Tuning a minibinder against a bacterial VbhA antitoxin domain

The surface this binder covers is mostly one face of a helix, along with parts of a neighbouring helix and loop, and it mixes nonpolar side chains with polar and charged ones. It belongs to a bacterial antitoxin VbhA domain-containing protein. All structures and binding effects here are computed, and none is measured.

Target sequence: MTIEEALKLVRKAVKHSHLDNQPHIDLSVCTADKRIITQEALTFLQAEVVKGNMTEDELKEKLGLA

Starting binder, 92 residues: MIEKLISVAKDLAAKYEDDIDPEFSKRVLEIFEEKLNEASDYSAALDDINDILVREYAEKNGYGGEPPGSGSSVLEFFIELYRRAKRILEAQ

Computed backbone of the complex, before any changes:
Amino acid sequence: MTIEEALKLVRKAVKHSHLDNQPHIDLSVCTADKRIITQEALTFLQAEVVKGNMTEDELKEKLGLA
Amino acid sequence: MIEKLISVAKDLAAKYEDDIDPEFSKRVLEIFEEKLNEASDYSAALDDINDILVREYAEKNGYGGEPPGSGSSVLEFFIELYRRAKRILEAQ
């Protein structure tokens, strides 16, 4: 899985709060099949941040969370 | 070498003891010991350990709750653990 592939998957789970319009990740909106692969994609991205291949700020920006 | 790497994990588990569940801290040490003892390449093993720990933490918290990595001290723990462990290997 590449970073770009993982970003595409996780972006589909980004929602905006009704109360403050803040973006957040909500995996409950995924079908069961899509939820598993989206969880794996998110886990992959977090591991890349830990390894230093991406910063947390970069990840948030690329996901539309910042 | 393995002893130094495990010592780093113990030190960081203590530093983050208020942020990391004790059962997960025990799991971190178990995974370090298991993967490092079977490894021929410690740098590759640390990458594998990182992938395992991030996955297990995410699964423990249930993706139906708060998403992983929302500015948590646990992410800081993983970053420090990986960085310090790699630095020890590079000092050889």

In the starting model, the binder's third helix lays N50, D51, V54 and R55 along the target helix from T43 to K51. In the following binder loop, Y63 reaches target L27, Q39 and L42, and P68 meets target L42. The binder's fourth helix gathers L75, F78, I79 and Y82 around target V49 and V50. Each round changes the current lead and is compared with it.

Round 1 is V54I+L75K, which would seem to leave predicted affinity lower. Binder V54 normally rests against target Q46 and A47, and binder L75 against target V49 and E56. The variant has no reliable placement, so its contacts cannot show which change is responsible. The starting design remains the lead.

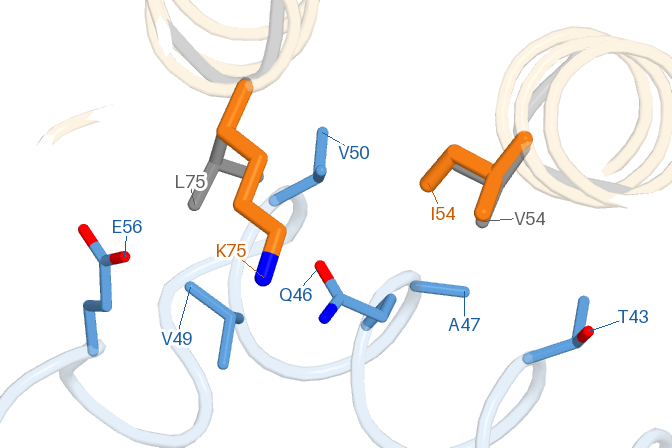
V54I+L75K overlaid on the earlier pose, with old side chains gray, new ones orange, and target T43, Q46, A47, V49, V50 and E56 blue. Here and below, any dashes link polar atoms that lie close in one sampled model; the text counts only contacts that most of the models share.

With Y63F+Y82R in round 2, the binder is predicted to hold the target less firmly. One change removes a hydroxyl near target L27, Q39 and L42. The other replaces a ring lying on target V50 and K51 with a positive charge. Repulsion from that lysine is plausible, but the bound arrangement is too uncertain to tell.

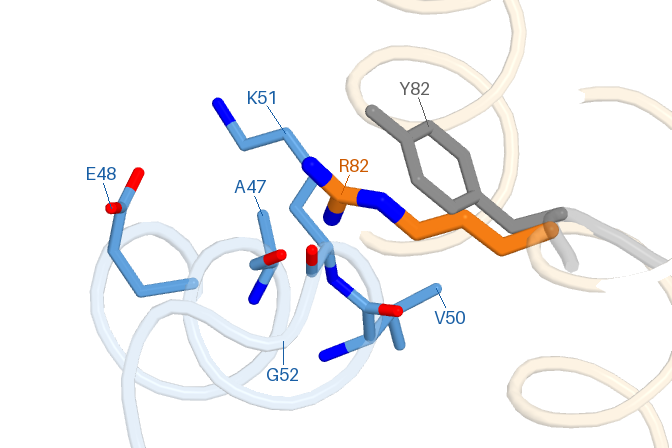
Y82R overlaid on the earlier pose, with target A47, E48, V50, K51 and G52.

The R55H+I79F variant in round 3 loses predicted affinity. In the lead, binder R55 leans on target T43 and binder I79 on target V50. Histidine has less reach than arginine and phenylalanine needs more room than isoleucine, though without a dependable pose neither can be blamed.

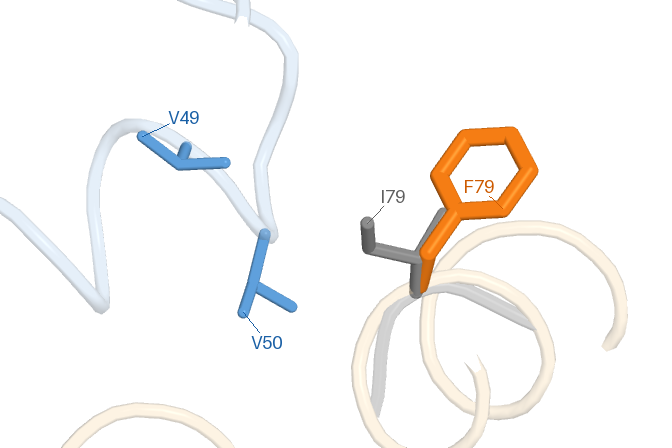
I79F overlaid on the earlier pose, beside target V49 and V50.

Round 4, N50W+V54T, appears to lower computed affinity. Binder N50 touches target V50 and hydrogen bonds to the backbone of target A47, a geometry tryptophan is unlikely to reproduce. Threonine adds a hydroxyl where valine meets target Q46 and A47. Either could hurt, but the variant cannot be placed with confidence.

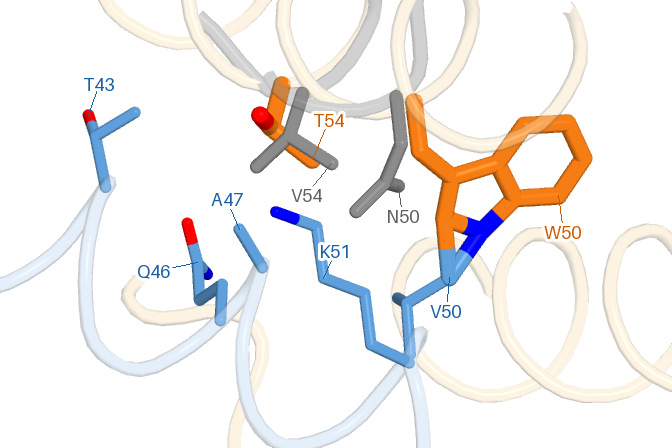
N50W+V54T with target T43, Q46, A47, V50 and K51.

With G65L+P68L in round 5, the binder is predicted to hold the target far more firmly. Binder G65 has no steady contact, whereas leucine there reaches target I25, Q46 and the target's own L65. Binder L68 gives up proline's contact with target L42 and only grazes target Q46 and E56.

The binder backbone also gains hydrogen bonds, from G64 to target Q46 and from S70 to target E56, while binder R55, L75 and Y82 lose some packing. New nonpolar burial and a reseated loop probably explain the gain, though neither change is isolated. Both carry forward.

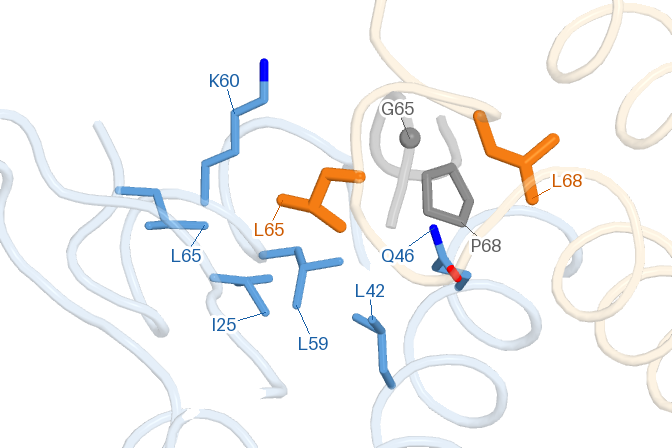
G65L+P68L, with the old binder overlaid on the new pose, near target I25, L42, Q46, L59, K60 and L65.

The Y63S+Y82V variant in round 6 loses a great deal of predicted affinity. In the current lead, binder Y63 covers target L27, Q39 and T43, and binder Y82 lies against target K51. Shrinking both rings presumably removes packing at two separate sites, and no trustworthy pose emerges.

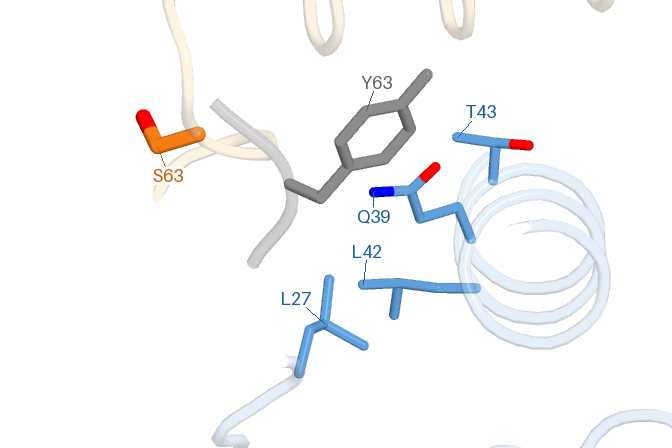
Y63S overlaid on the earlier pose, with target L27, Q39, L42 and T43.

In round 7, it would seem that Y63V+L68Q leaves modelled affinity much lower. Valine keeps target L27 and picks up L42 but lets go of Q39 and T43, while glutamine only brushes target Q22 and L65. Binder V54 also loses target T43 and A47, and binder L65 loses target I25, which suggests that the disturbance spreads beyond the changed sites.

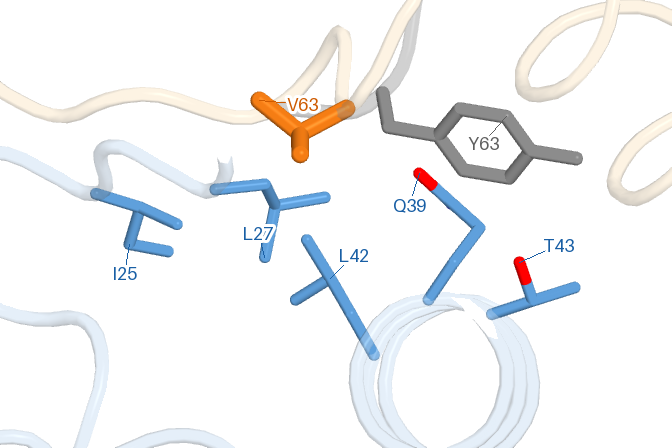
Y63V with target I25, L27, Q39, L42 and T43.

With D51Y+Y63M in round 8, the binder is expected to hold the target about as firmly. Binder D51, by now only skimming target A47 and K51, becomes a tyrosine resting on target T43 and F44. Methionine retains target L27 and Q39 but not T43. The changes may both be neutral or may cancel, and neither is kept.

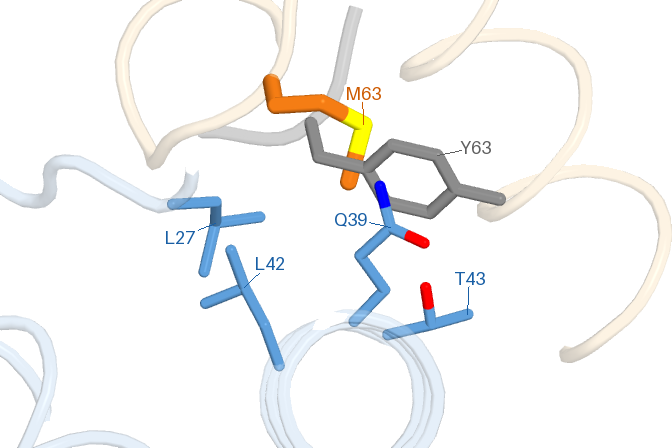
Y63M with target L27, Q39, L42 and T43.

The D51L+Y63W variant in round 9 gains a great deal of predicted affinity. Leucine settles on target T43 and A47, where the aspartate was hardly engaged, and tryptophan takes over tyrosine's contacts with target L27 and Q39. Binder N50 adds packing against target A47, and binder L65 shifts from target I25 to L59.

A nonpolar side chain likely suits the methyl groups of threonine and alanine, and the indole offers a broad face to bury. The credit belongs to the pair, which joins the current lead.

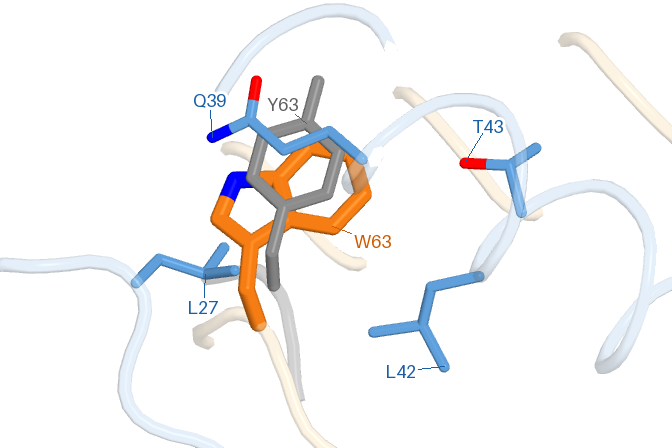
Y63W with target L27, Q39, L42 and T43.

Round 10, V54I+G64N, appears to reduce predicted affinity. Isoleucine adds target Q46 to valine's contacts with T43 and A47. However, binder N64 lacks glycine's backbone hydrogen bond to target Q46, and binder N50 loses its bond to target A47. Glycine may permit a loop shape that asparagine disturbs.

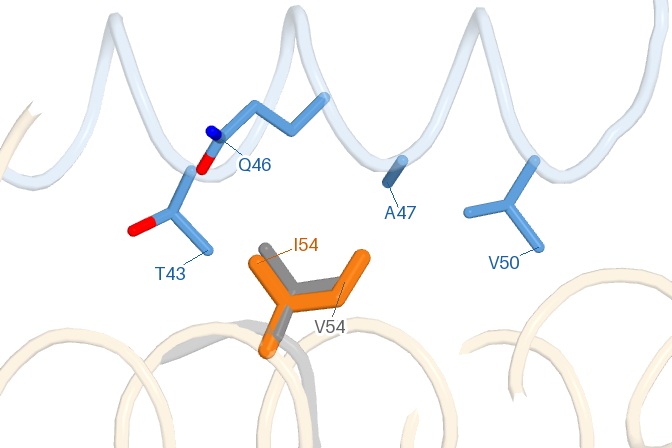
V54I with target T43, Q46, A47 and V50.

With V54I+F78L in round 11, the modelled binder holds the target about as firmly, and the lead stands. Isoleucine again adds target Q46, and leucine meets target V50 as phenylalanine does. Since V54I is tolerated here, G64N is the likelier cause of the previous loss.

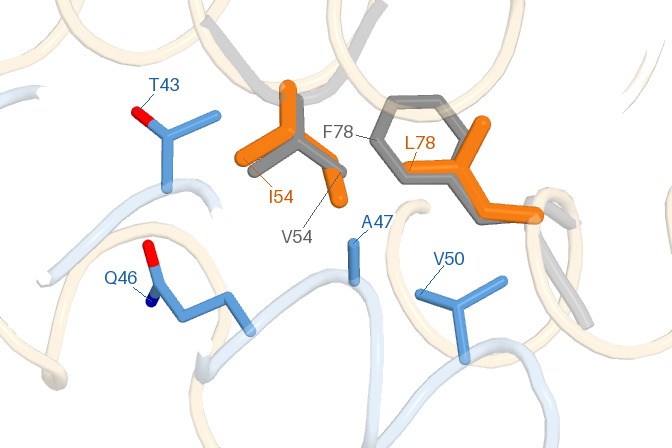
V54I+F78L with target T43, Q46, A47 and V50.

The W63Q+S70Y variant in round 12 loses computed affinity. Glutamine still touches target L27 and hydrogen bonds to Q39. Tyrosine lies against target E56 and D57 but lacks serine's backbone bond to E56. Binder L51 and L65 also slip off target A47 and L59 respectively, so the new polar contact apparently cannot repay what is lost.

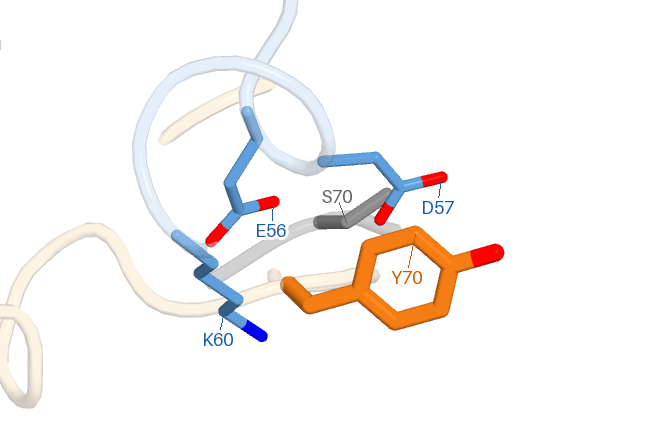
S70Y with target E56, D57 and K60.

In round 13, it would seem that D47W+W63Q leaves predicted affinity far lower. Binder D47 only just reaches target K51, and tryptophan replaces its complementary charge with bulk. Meanwhile, the indole covering target L27 and Q39 is gone. There is no reliable pose to interpret, although both variants containing W63Q fall behind the lead.

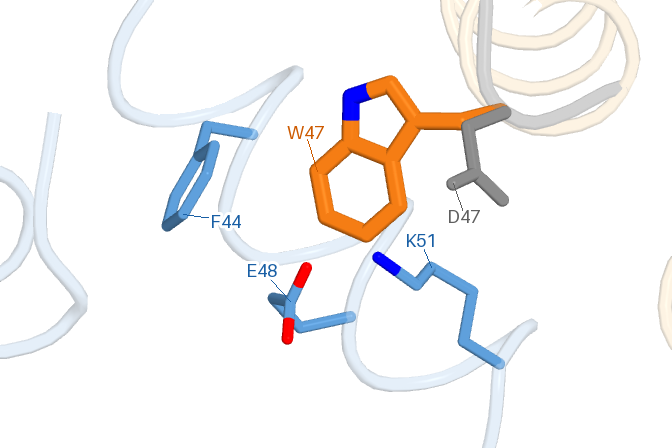
D47W overlaid on the earlier pose, with target F44, E48 and K51.

With P67V+G69S in round 14, the binder is predicted to hold the target less firmly. Before and after, binder position 67 has no steady contact and position 69 merely grazes target E56. Binder L51 loses target A47, but the contacts otherwise explain little. Replacing proline and glycine may alter the loop's preferred shape.

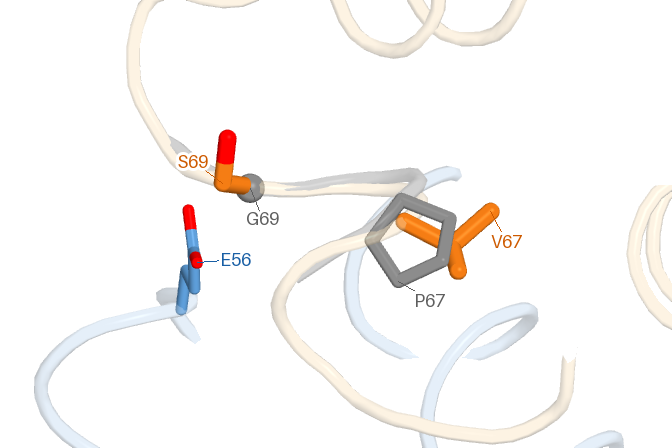
P67V+G69S near target E56.

The R55N+I79Y variant in round 15 loses modelled affinity. In the current lead, binder R55 forms a salt bridge with target E40, which asparagine trades for a hydrogen bond and packing with target T43. Tyrosine makes only glancing contact with target V50, where isoleucine sits snugly. Either the lost charge pair or the looser fit could account for the drop.

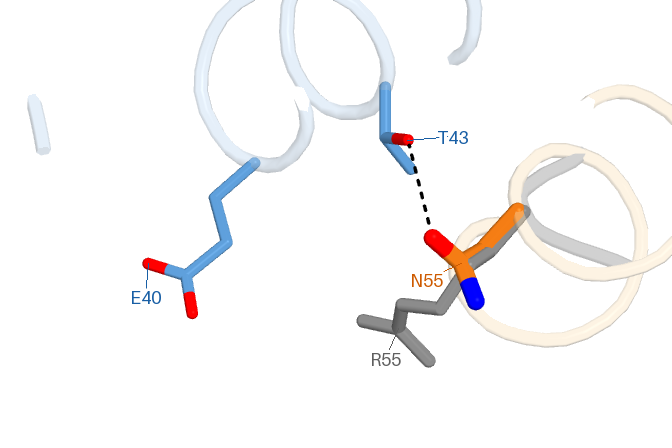
R55N with target E40 and T43.

Round 16, S70E+F78L, seems to leave predicted affinity about where it was, and the lead is unchanged. Glutamate still touches target E56, but loses the backbone bond and brings a like charge near target D57. Leucine again preserves the contact with target V50. The bond from binder position 70 therefore looks dispensable, at least in this pairing.

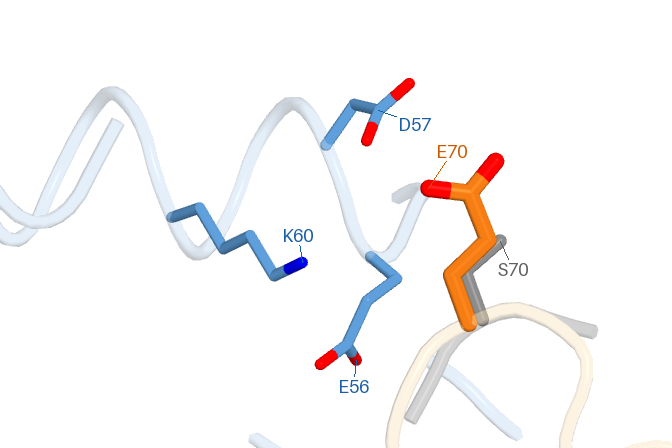
S70E with target E56, D57 and K60.

With L68K+G69M in round 17, the binder is expected to hold the target less firmly. Lysine loses leucine's faint contacts with target Q46 and E56 and finds no steady partner. Methionine skims both, where glycine skims only E56. Packing against target E56 passes from binder S70 to L75. These small shifts offer no clear cause, though both substitutions of binder G69 accompany losses.

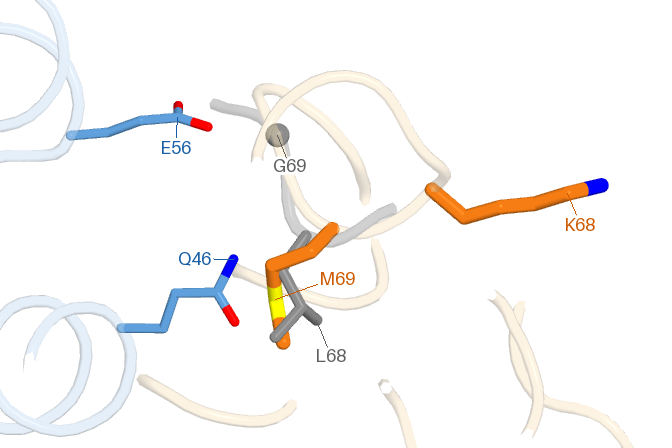
L68K+G69M with target Q46 and E56.

The L51A+F78R variant in round 18 suffers a large loss of predicted affinity. Alanine shortens the side chain covering target T43 and A47, and arginine puts a charge where phenylalanine meets target V50. Both plausibly spoil nonpolar packing, but the variant's position on the target is unresolved.

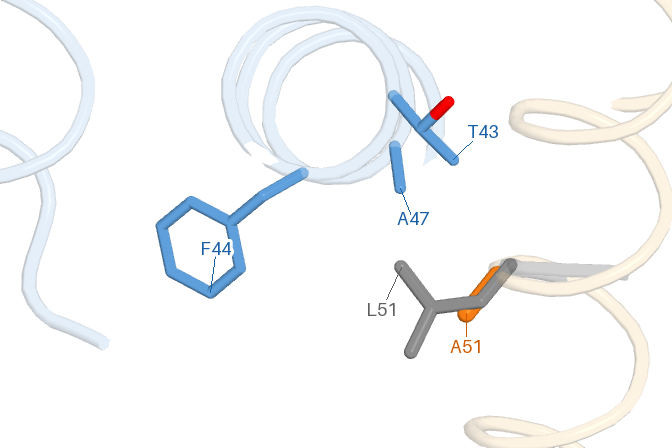
L51A overlaid on the earlier pose, with target T43, F44 and A47.

In round 19, it would seem that D19E+A58F leaves predicted affinity higher. Binder A58 has no steady contact, while phenylalanine spans target L42, T43 and Q46. Binder V54 and L68 gain packing on target Q46 as binder L65 leaves it and the G64 hydrogen bond disappears. Binder position 19 makes no steady contact in either form, so the new ring is the likelier contributor, though it is not tested alone. Both changes are kept.

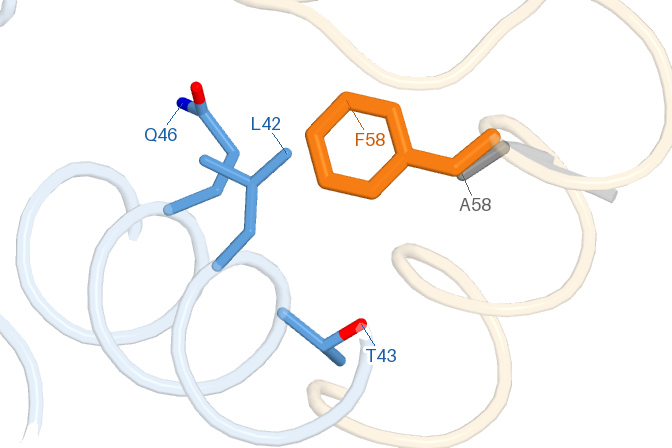
A58F with target L42, T43 and Q46.

The best design overall carries D19E+D51L+A58F+Y63W+G65L+P68L. Its interface is modelled with confidence, and it is predicted to bind far better than the start.

Final sequence: MIEKLISVAKDLAAKYEDEIDPEFSKRVLEIFEEKLNEASDYSAALDDINLILVREYFEKNGWGLEPLGSGSSVLEFFIELYRRAKRILEAQ

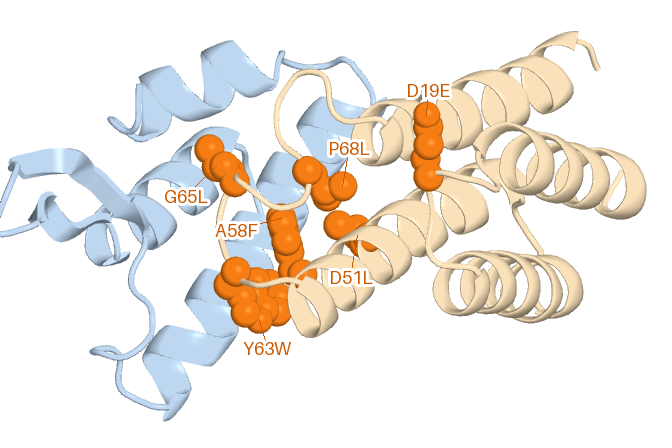
The whole final complex, with the target pale blue, the binder pale orange and side chains that differ from the start as orange spheres.

For this target, the predictions favor broad nonpolar coverage of the helix from L42 to V50. On the binder, that means leucine at 51 over target T43 and A47, valine or isoleucine at 54, and phenylalanine at 58 over target L42, T43 and Q46, with binder N50 retained to hydrogen bond to the backbone of target A47. Around target V50, they favor binder phenylalanine or leucine at 78, isoleucine at 79 and tyrosine at 82. In the binder loop, they favor a large, mostly nonpolar residue at 63, such as tryptophan, against target L27 and Q39, and leucine at 65 reaching target L59, K60 and L65.

Because the changes come in pairs, the warnings are inferences. The predictions argue against small or strongly polar side chains at binder position 63, positive charges at 75, 78 or 82, and replacing the loop glycines at 64 and 69. They favor adding bulk where it can lie against uncovered target surface while preserving the nonpolar packing already in place.